The target is a Bacillota protein containing a VWFA domain, and the sequence shown may cover just one domain.

Target sequence: MAKTTELVFILDQSGSMYGQEKDVIGGFNSMIDAQNDQEGDVLVTTVMFSNRPQMIHDRENAKNIRHLTEHDYRPGGSTALYDAIGETGSHIQTIHKYVRKEDVPEKTIVAITTDGQENASLRWSTDEVRKLIEQCMNDGWEFLFLAEDLDAASEAGCIGISADWVFSYN

The site spans a helix, several strands and nearby loops, mixing hydrophobic and acidic residues. The binder is a 67-residue miniprotein.

Starting binder: SKVREELRKLVKEIVKEDKDPHFVILLAFAVFFEVANIAKKILKNDKFSKKQKEKAKKVIDFIEKNQ

Here is the predicted structure of the unmutated complex.
Amino acid sequence: MAKTTELVFILDQSGSMYGQEKDVIGGFNSMIDAQNDQEGDVLVTTVMFSNRPQMIHDRENAKNIRHLTEHDYRPGGSTALYDAIGETGSHIQTIHKYVRKEDVPEKTIVAITTDGQENASLRWSTDEVRKLIEQCMNDGWEFLFLAEDLDAASEAGCIGISADWVFSYN
Amino acid sequence: SKVREELRKLVKEIVKEDKDPHFVILLAFAVFFEVANIAKKILKNDKFSKKQKEKAKKVIDFIEKNQ
């Protein structure tokens, strides 16, 4: 396995995130800065979702990632949480399957932020996301779930993310 | 690890009492990735209160003591 850490950010950009732009942007930018202050290779995937997921960074070297601004993060729309997790997770899982074993990152870490309950996914069900997450955890992936309130936090339980790594805010 | 579990519990107690989104996000990232520099951003930002900075310092000290 490569001595590379793979960070995956799945960031809620739905309309209910209005007013939280600076907090989300600040958290992301601070995380990138902190990673770049450490030794080691870090690959970053960043997905923003509302009605559908959009990939902003696709396994990009963290040193090449510029700070996000409010032009990059623009809340609006509904909450396709399961499509965002499913599409992102399956994308990376497929890459790990087809690269050489020595090129699979040593550590894959997924951070999910949301302030709402799933309400717009068209391709991934709860059960399909739960099975994907279970497979990824069996491969050593770790998941952090940041939710605005208890209703949003309950989504983590539905898809099998450990309560130990669920944090609520606001 | 045992250290990571203790750090997680410390942060969960802190964020029970303070739900400021920026504060919670930075502390959750700091514990999840075990990177003190993430929490140090709290000390450098004047929007955060004295109490928030004191709590962030506890997290920073814990991470650095156990590295």

All structures and outcomes here are computed, not measured, with each effect resting on how a model rates the predicted interface. Each round alters the parent sequence, the best binder so far. Changed residues are the binder's, and the partners they touch are the target's.

## Round 1

Problem: What follows from V to A at position 24, A to T at position 28 and F to E at position 29? V24 touches Y169, A28 touches F167, and F29 lies among F9, G27, M31, L144 and L146.

Solution: The prediction is essentially level, so the parent sequence stays. A24 and T28 keep their partners, while E29 only grazes F9, M31 and L144. The contacts do not explain why this lost packing is tolerated.

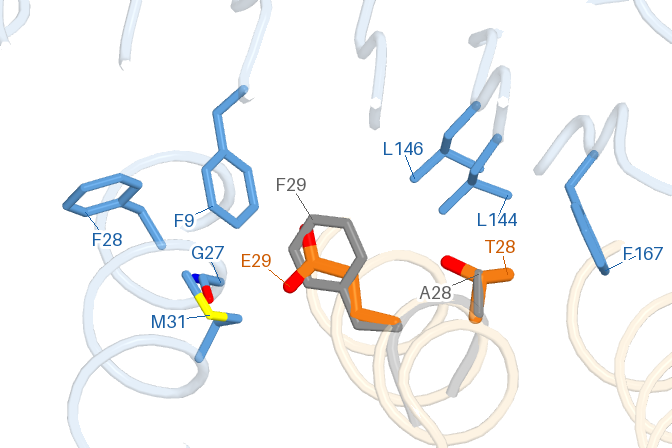
F to E at position 29 and A to T at position 28, with old side chains gray, new ones orange, and target residues including F9, M31 and F167 blue. Here and below, any dashes link polar atoms that lie close in one sampled model; the text follows the consensus of the predictions, so the two can differ.

## Round 2

Problem: In the binder's second helix, F32 rests against I109, E142, F143, L144 and W165. What does F to P at position 32 do?

Solution: It brings a predicted loss and is dropped. The binder cannot be placed reliably, perhaps because proline disrupts the helix.

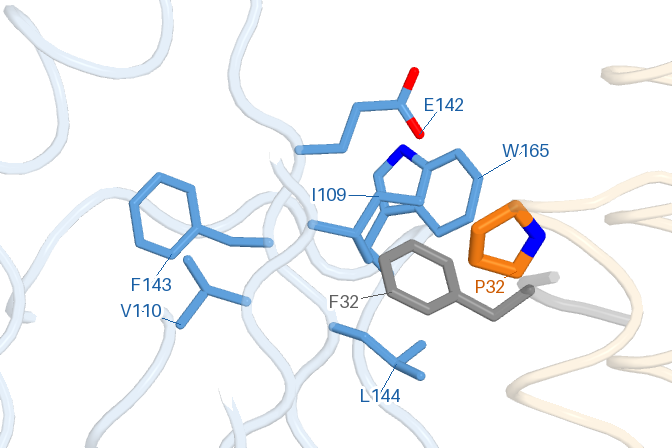
F to P at position 32, beside target I109, L144 and W165.

## Round 3

Problem: How do K to Y at position 12, K to L at position 19 and V to W at position 31 fare? K12 touches F167 and hydrogen-bonds to the A163 and V166 backbone, K19 meets Y169 and N170, and V31 meets W165.

Solution: They come out behind in the prediction and are discarded. The modelled placement is too uncertain to show new contacts, and no single change can be blamed.

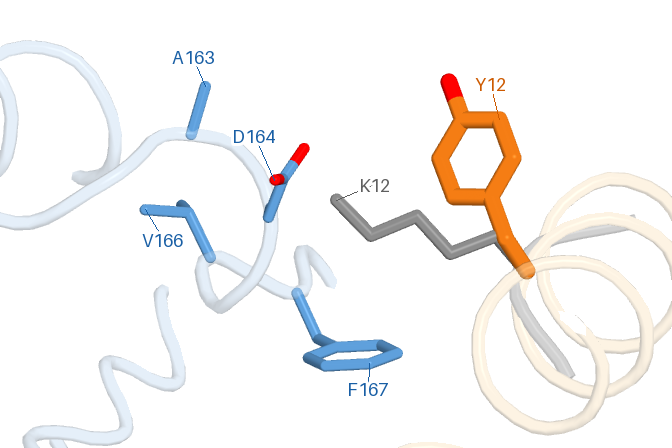
K to Y at position 12, overlaid on the parent's pose near target A163, V166 and F167.

## Round 4

Problem: V35, in a binder loop, leans on Q38. What comes of V to D at position 35?

Solution: A large predicted gain makes this the parent sequence. D35 hydrogen-bonds to Q38, whose amide probably suits a polar partner. Binder H22 also gains hydrogen bonds to S30 and the G26 backbone.

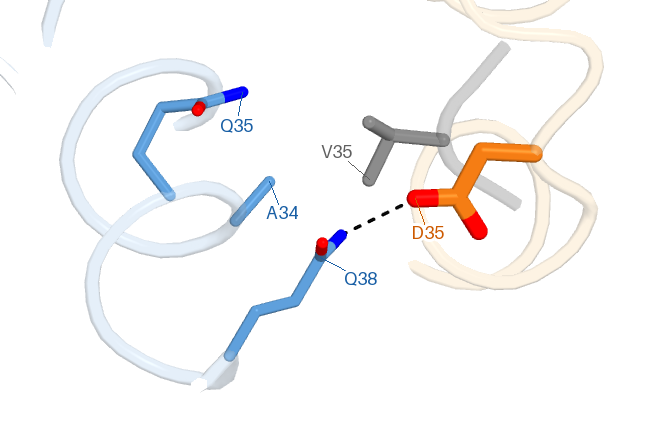
V to D at position 35, near target A34, Q35 and Q38.

## Round 5

Problem: Binder F32 now contacts I109, E142 and W165. What about F to H at position 32?

Solution: This is predicted to destabilize the complex greatly and is rejected. H32 keeps those partners, adds L144 and hydrogen-bonds to E142. One bond may not repay burying a polar ring in largely hydrophobic surroundings.

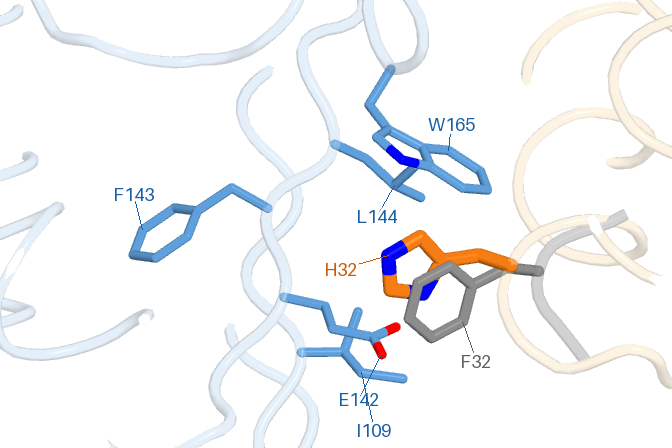
F to H at position 32, among target I109, E142, L144 and W165.

## Round 6

Problem: P21 begins the binder's second helix, against D23 and Y169. How does P to L at position 21 fare?

Solution: It comes out ahead in the prediction and is carried forward. L21 touches just Y169, and a larger nonpolar side chain plausibly fits that aromatic ring better.

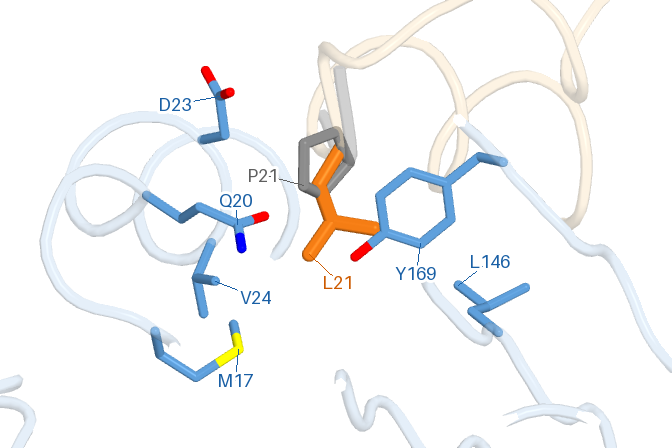
P to L at position 21, near target D23 and Y169.

## Round 7

Problem: V11, in the binder's first helix, sits against F167. What follows from V to L at position 11?

Solution: The predicted loss is large, so valine stays. L11 still meets F167, but binder K12 loses its hydrogen bond to V166, and binder I25 and A28 lose L146 and F167, respectively. The extra bulk may push these neighbours away.

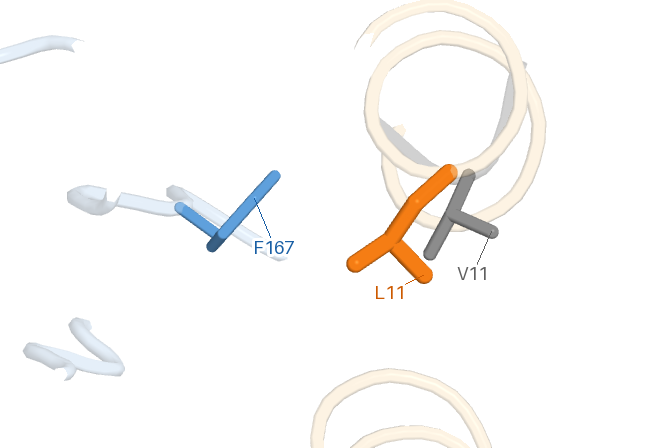
V to L at position 11, beside target F167.

## Round 8

Problem: Binder loop residue K47 forms a salt bridge with D23. What does K to E at position 47 do?

Solution: The prediction hardly moves, and the parent sequence stands. E47 pairs with K22 instead, apparently trading one salt bridge for another.

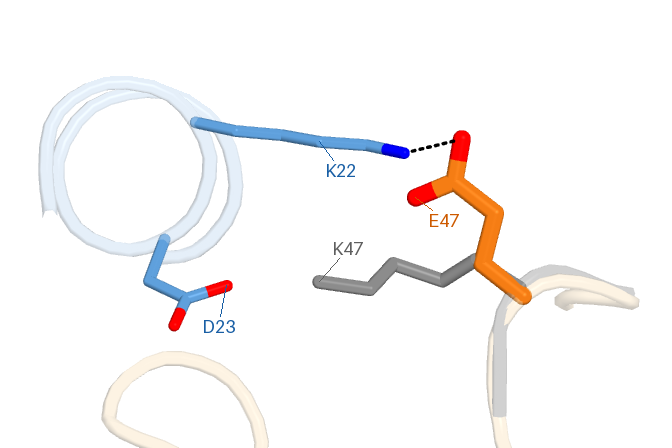
K to E at position 47, with target K22 and D23.

## Round 9

Problem: With binder V11 resting on F167, what comes of V to S at position 11?

Solution: It falls far behind in the prediction and is dropped. S11 scarcely reaches F167. Taken with leucine, this suggests a need for a nonpolar group of about valine's size.

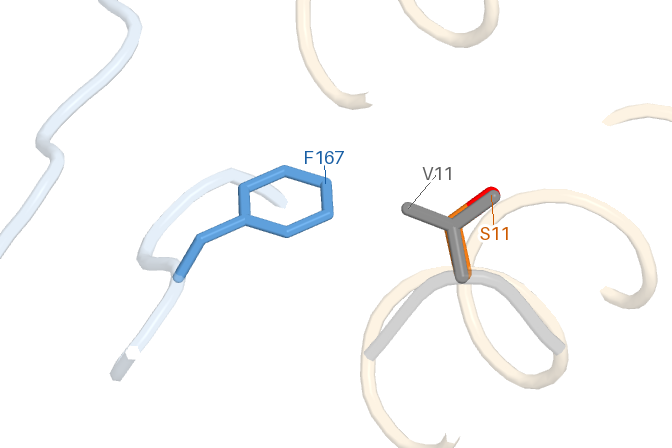
V to S at position 11, beside target F167.

## Round 10

Problem: Binder L21 lies against Y169. What is the effect of L to H at position 21?

Solution: A predicted loss leaves leucine in place. H21 hydrogen-bonds to Q20 and Y169 and touches D23 and V24, but these bonds may not offset removing water from a polar side chain.

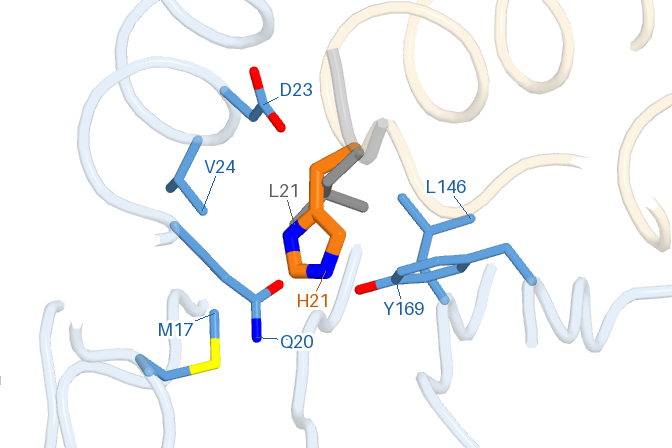
L to H at position 21, among target Q20, D23, V24 and Y169.

## Round 11

Problem: At the same contact with Y169, how does L to K at position 21 fare?

Solution: It is predicted to destabilize the complex and is set aside. K21 hydrogen-bonds to Q20 and Y169 and reaches M17 and D23. Again, nonpolar character seems to matter more than added bonds.

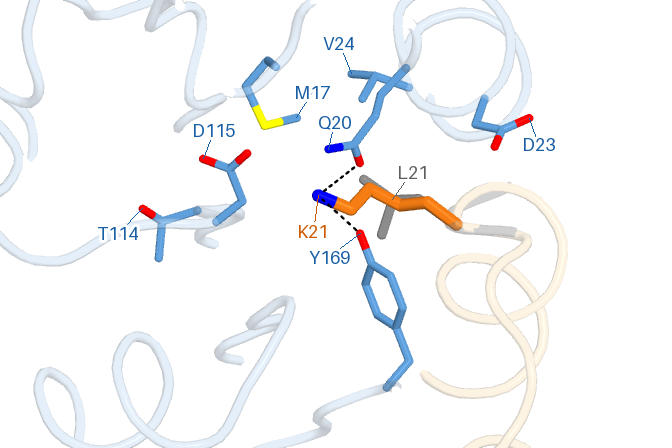
L to K at position 21, among target M17, Q20, D23 and Y169.

## Round 12

Problem: K41, in the binder's third helix, touches D33 and A34 and forms a salt bridge with D37. What about K to R at position 41?

Solution: The change is predicted to stabilize the complex and joins the parent sequence. R41 bridges both D33 and D37, probably helped by its broader charged group.

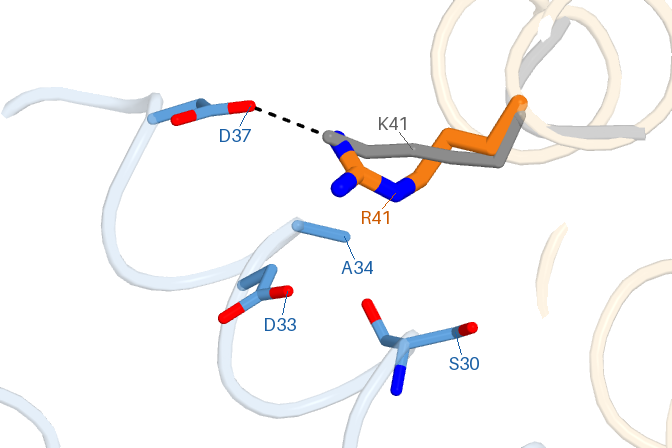
K to R at position 41, facing target D33, A34 and D37.

## Round 13

Problem: R4, in the binder's first helix, pairs with E142 and rests on W165. What does R to K at position 4 do?

Solution: The prediction is about even, and arginine stays. K4 keeps W165 but loses the salt bridge, which therefore seems to contribute little.

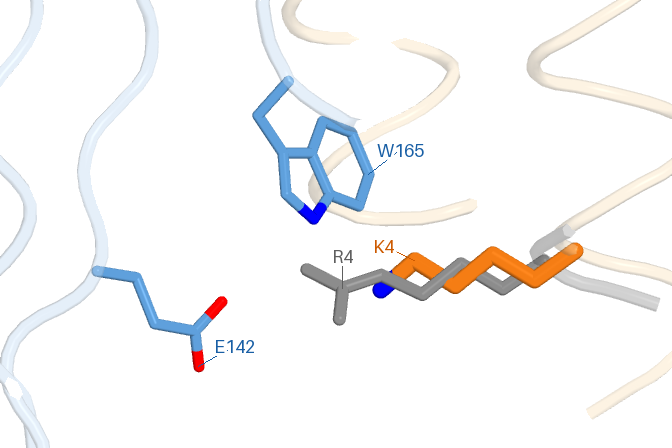
R to K at position 4, with target E142 and W165.

## Round 14

Problem: What follows from D to K at position 20, F to A at position 32 and K to L at position 55? Loop residue D20 sits near the similarly charged D23, and F32 touches I109, E142 and W165. K55, in the fourth helix, has no consistent partner.

Solution: Together they give a predicted gain and are all kept. K20 forms a salt bridge with D23, A32 touches L144, L55 still lacks a partner, and binder L21 adds D23 and T113. Turning repulsion into attraction is a plausible cause, though no change is tested alone.

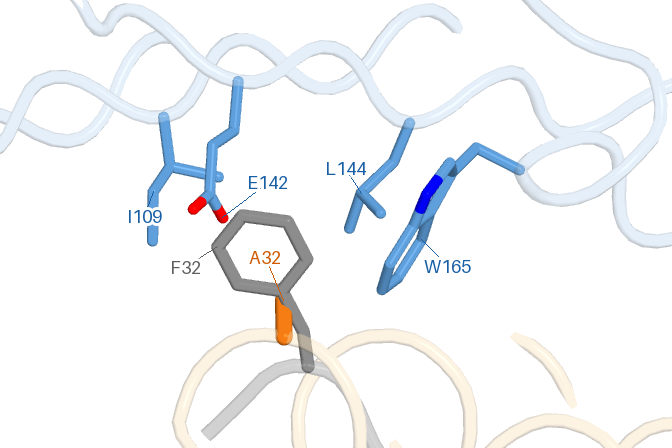
F to A at position 32, among target I109, E142, L144 and W165.

## Round 15

Problem: Binder R41 bridges D33 and D37. What comes of R to K at position 41?

Solution: There is no clear predicted gain or loss, so arginine remains. K41 retains the salt bridge to D37 only. Arginine's earlier advantage may depend on the surrounding sequence; the contacts do not explain the difference.

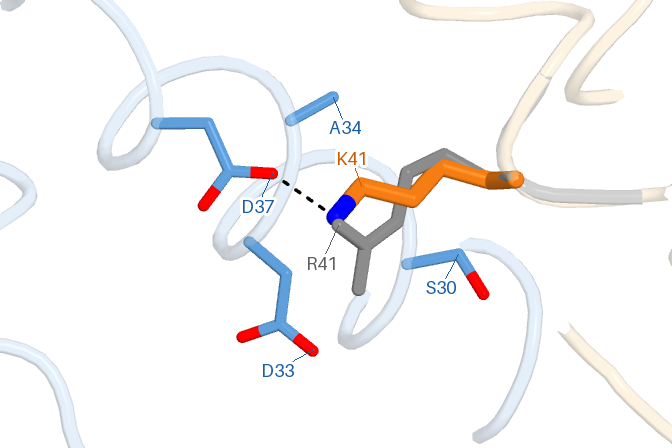
R to K at position 41, facing target D33 and D37.

## Round 16

Problem: Binder K20 pairs with D23. How does K to R at position 20 fare?

Solution: It roughly ties in the prediction, and lysine stays. R20 keeps the salt bridge, suggesting that either positive side chain serves.

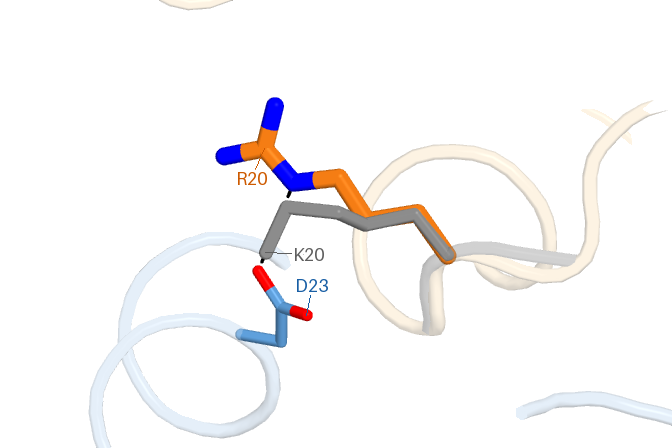
K to R at position 20, beside target D23.

## Round 17

Problem: What do L to I at position 21, V to I at position 31 and K to A at position 44 do? L21 touches D23, T113 and Y169, V31 touches W165, and K44, in the third helix, has no regular partner.

Solution: They bring a large predicted loss and are discarded. I21 swaps T113 for V24, I31 leaves W165 and just brushes F167, and A44 remains unengaged. Binder R8 loses its salt bridge to D164, and binder K12 its hydrogen bonds to the target backbone. The helices may shift, but the responsible change is unknown.

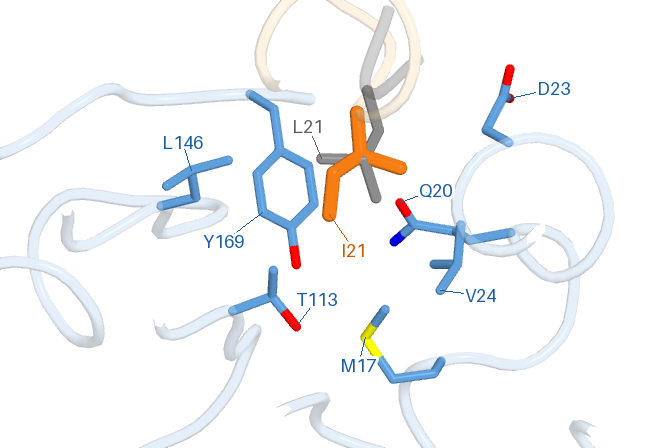
L to I at position 21, among target D23, V24, T113 and Y169.

## What the target wants

The best design comes from round 14 and is far ahead of the start in the prediction, carrying K20, L21, A32, D35, R41 and L55.

Final binder: SKVREELRKLVKEIVKEDKKLHFVILLAFAVAFEDANIAKRILKNDKFSKKQKELAKKVIDFIEKNQ

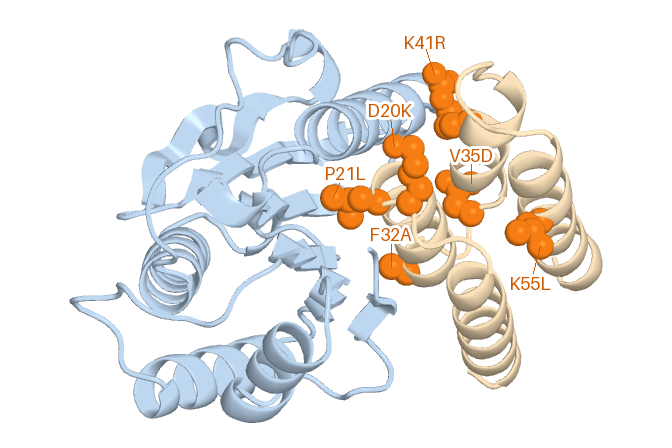
The final complex, with the target pale blue, the binder pale orange and side chains that differ from the start as orange spheres.

The predictions favor a nonpolar core with polar edges. In the binder, that means valine at position 11 against F167, leucine at 21 against Y169, and aspartate at 35 for Q38. Positive residues at 20 and 41 appear to suit the acidic D23, D33 and D37. Binder F29 and F33 cover the hydrophobic surface around M31, while binder R8 and K12 hold the stretch from A163 to F167, though none of these four is tested alone.

Position 32 accepts alanine, at least alongside its companion changes. The predictions disfavor proline or histidine there, leucine or serine at 11, and histidine or lysine at 21, even where new hydrogen bonds form.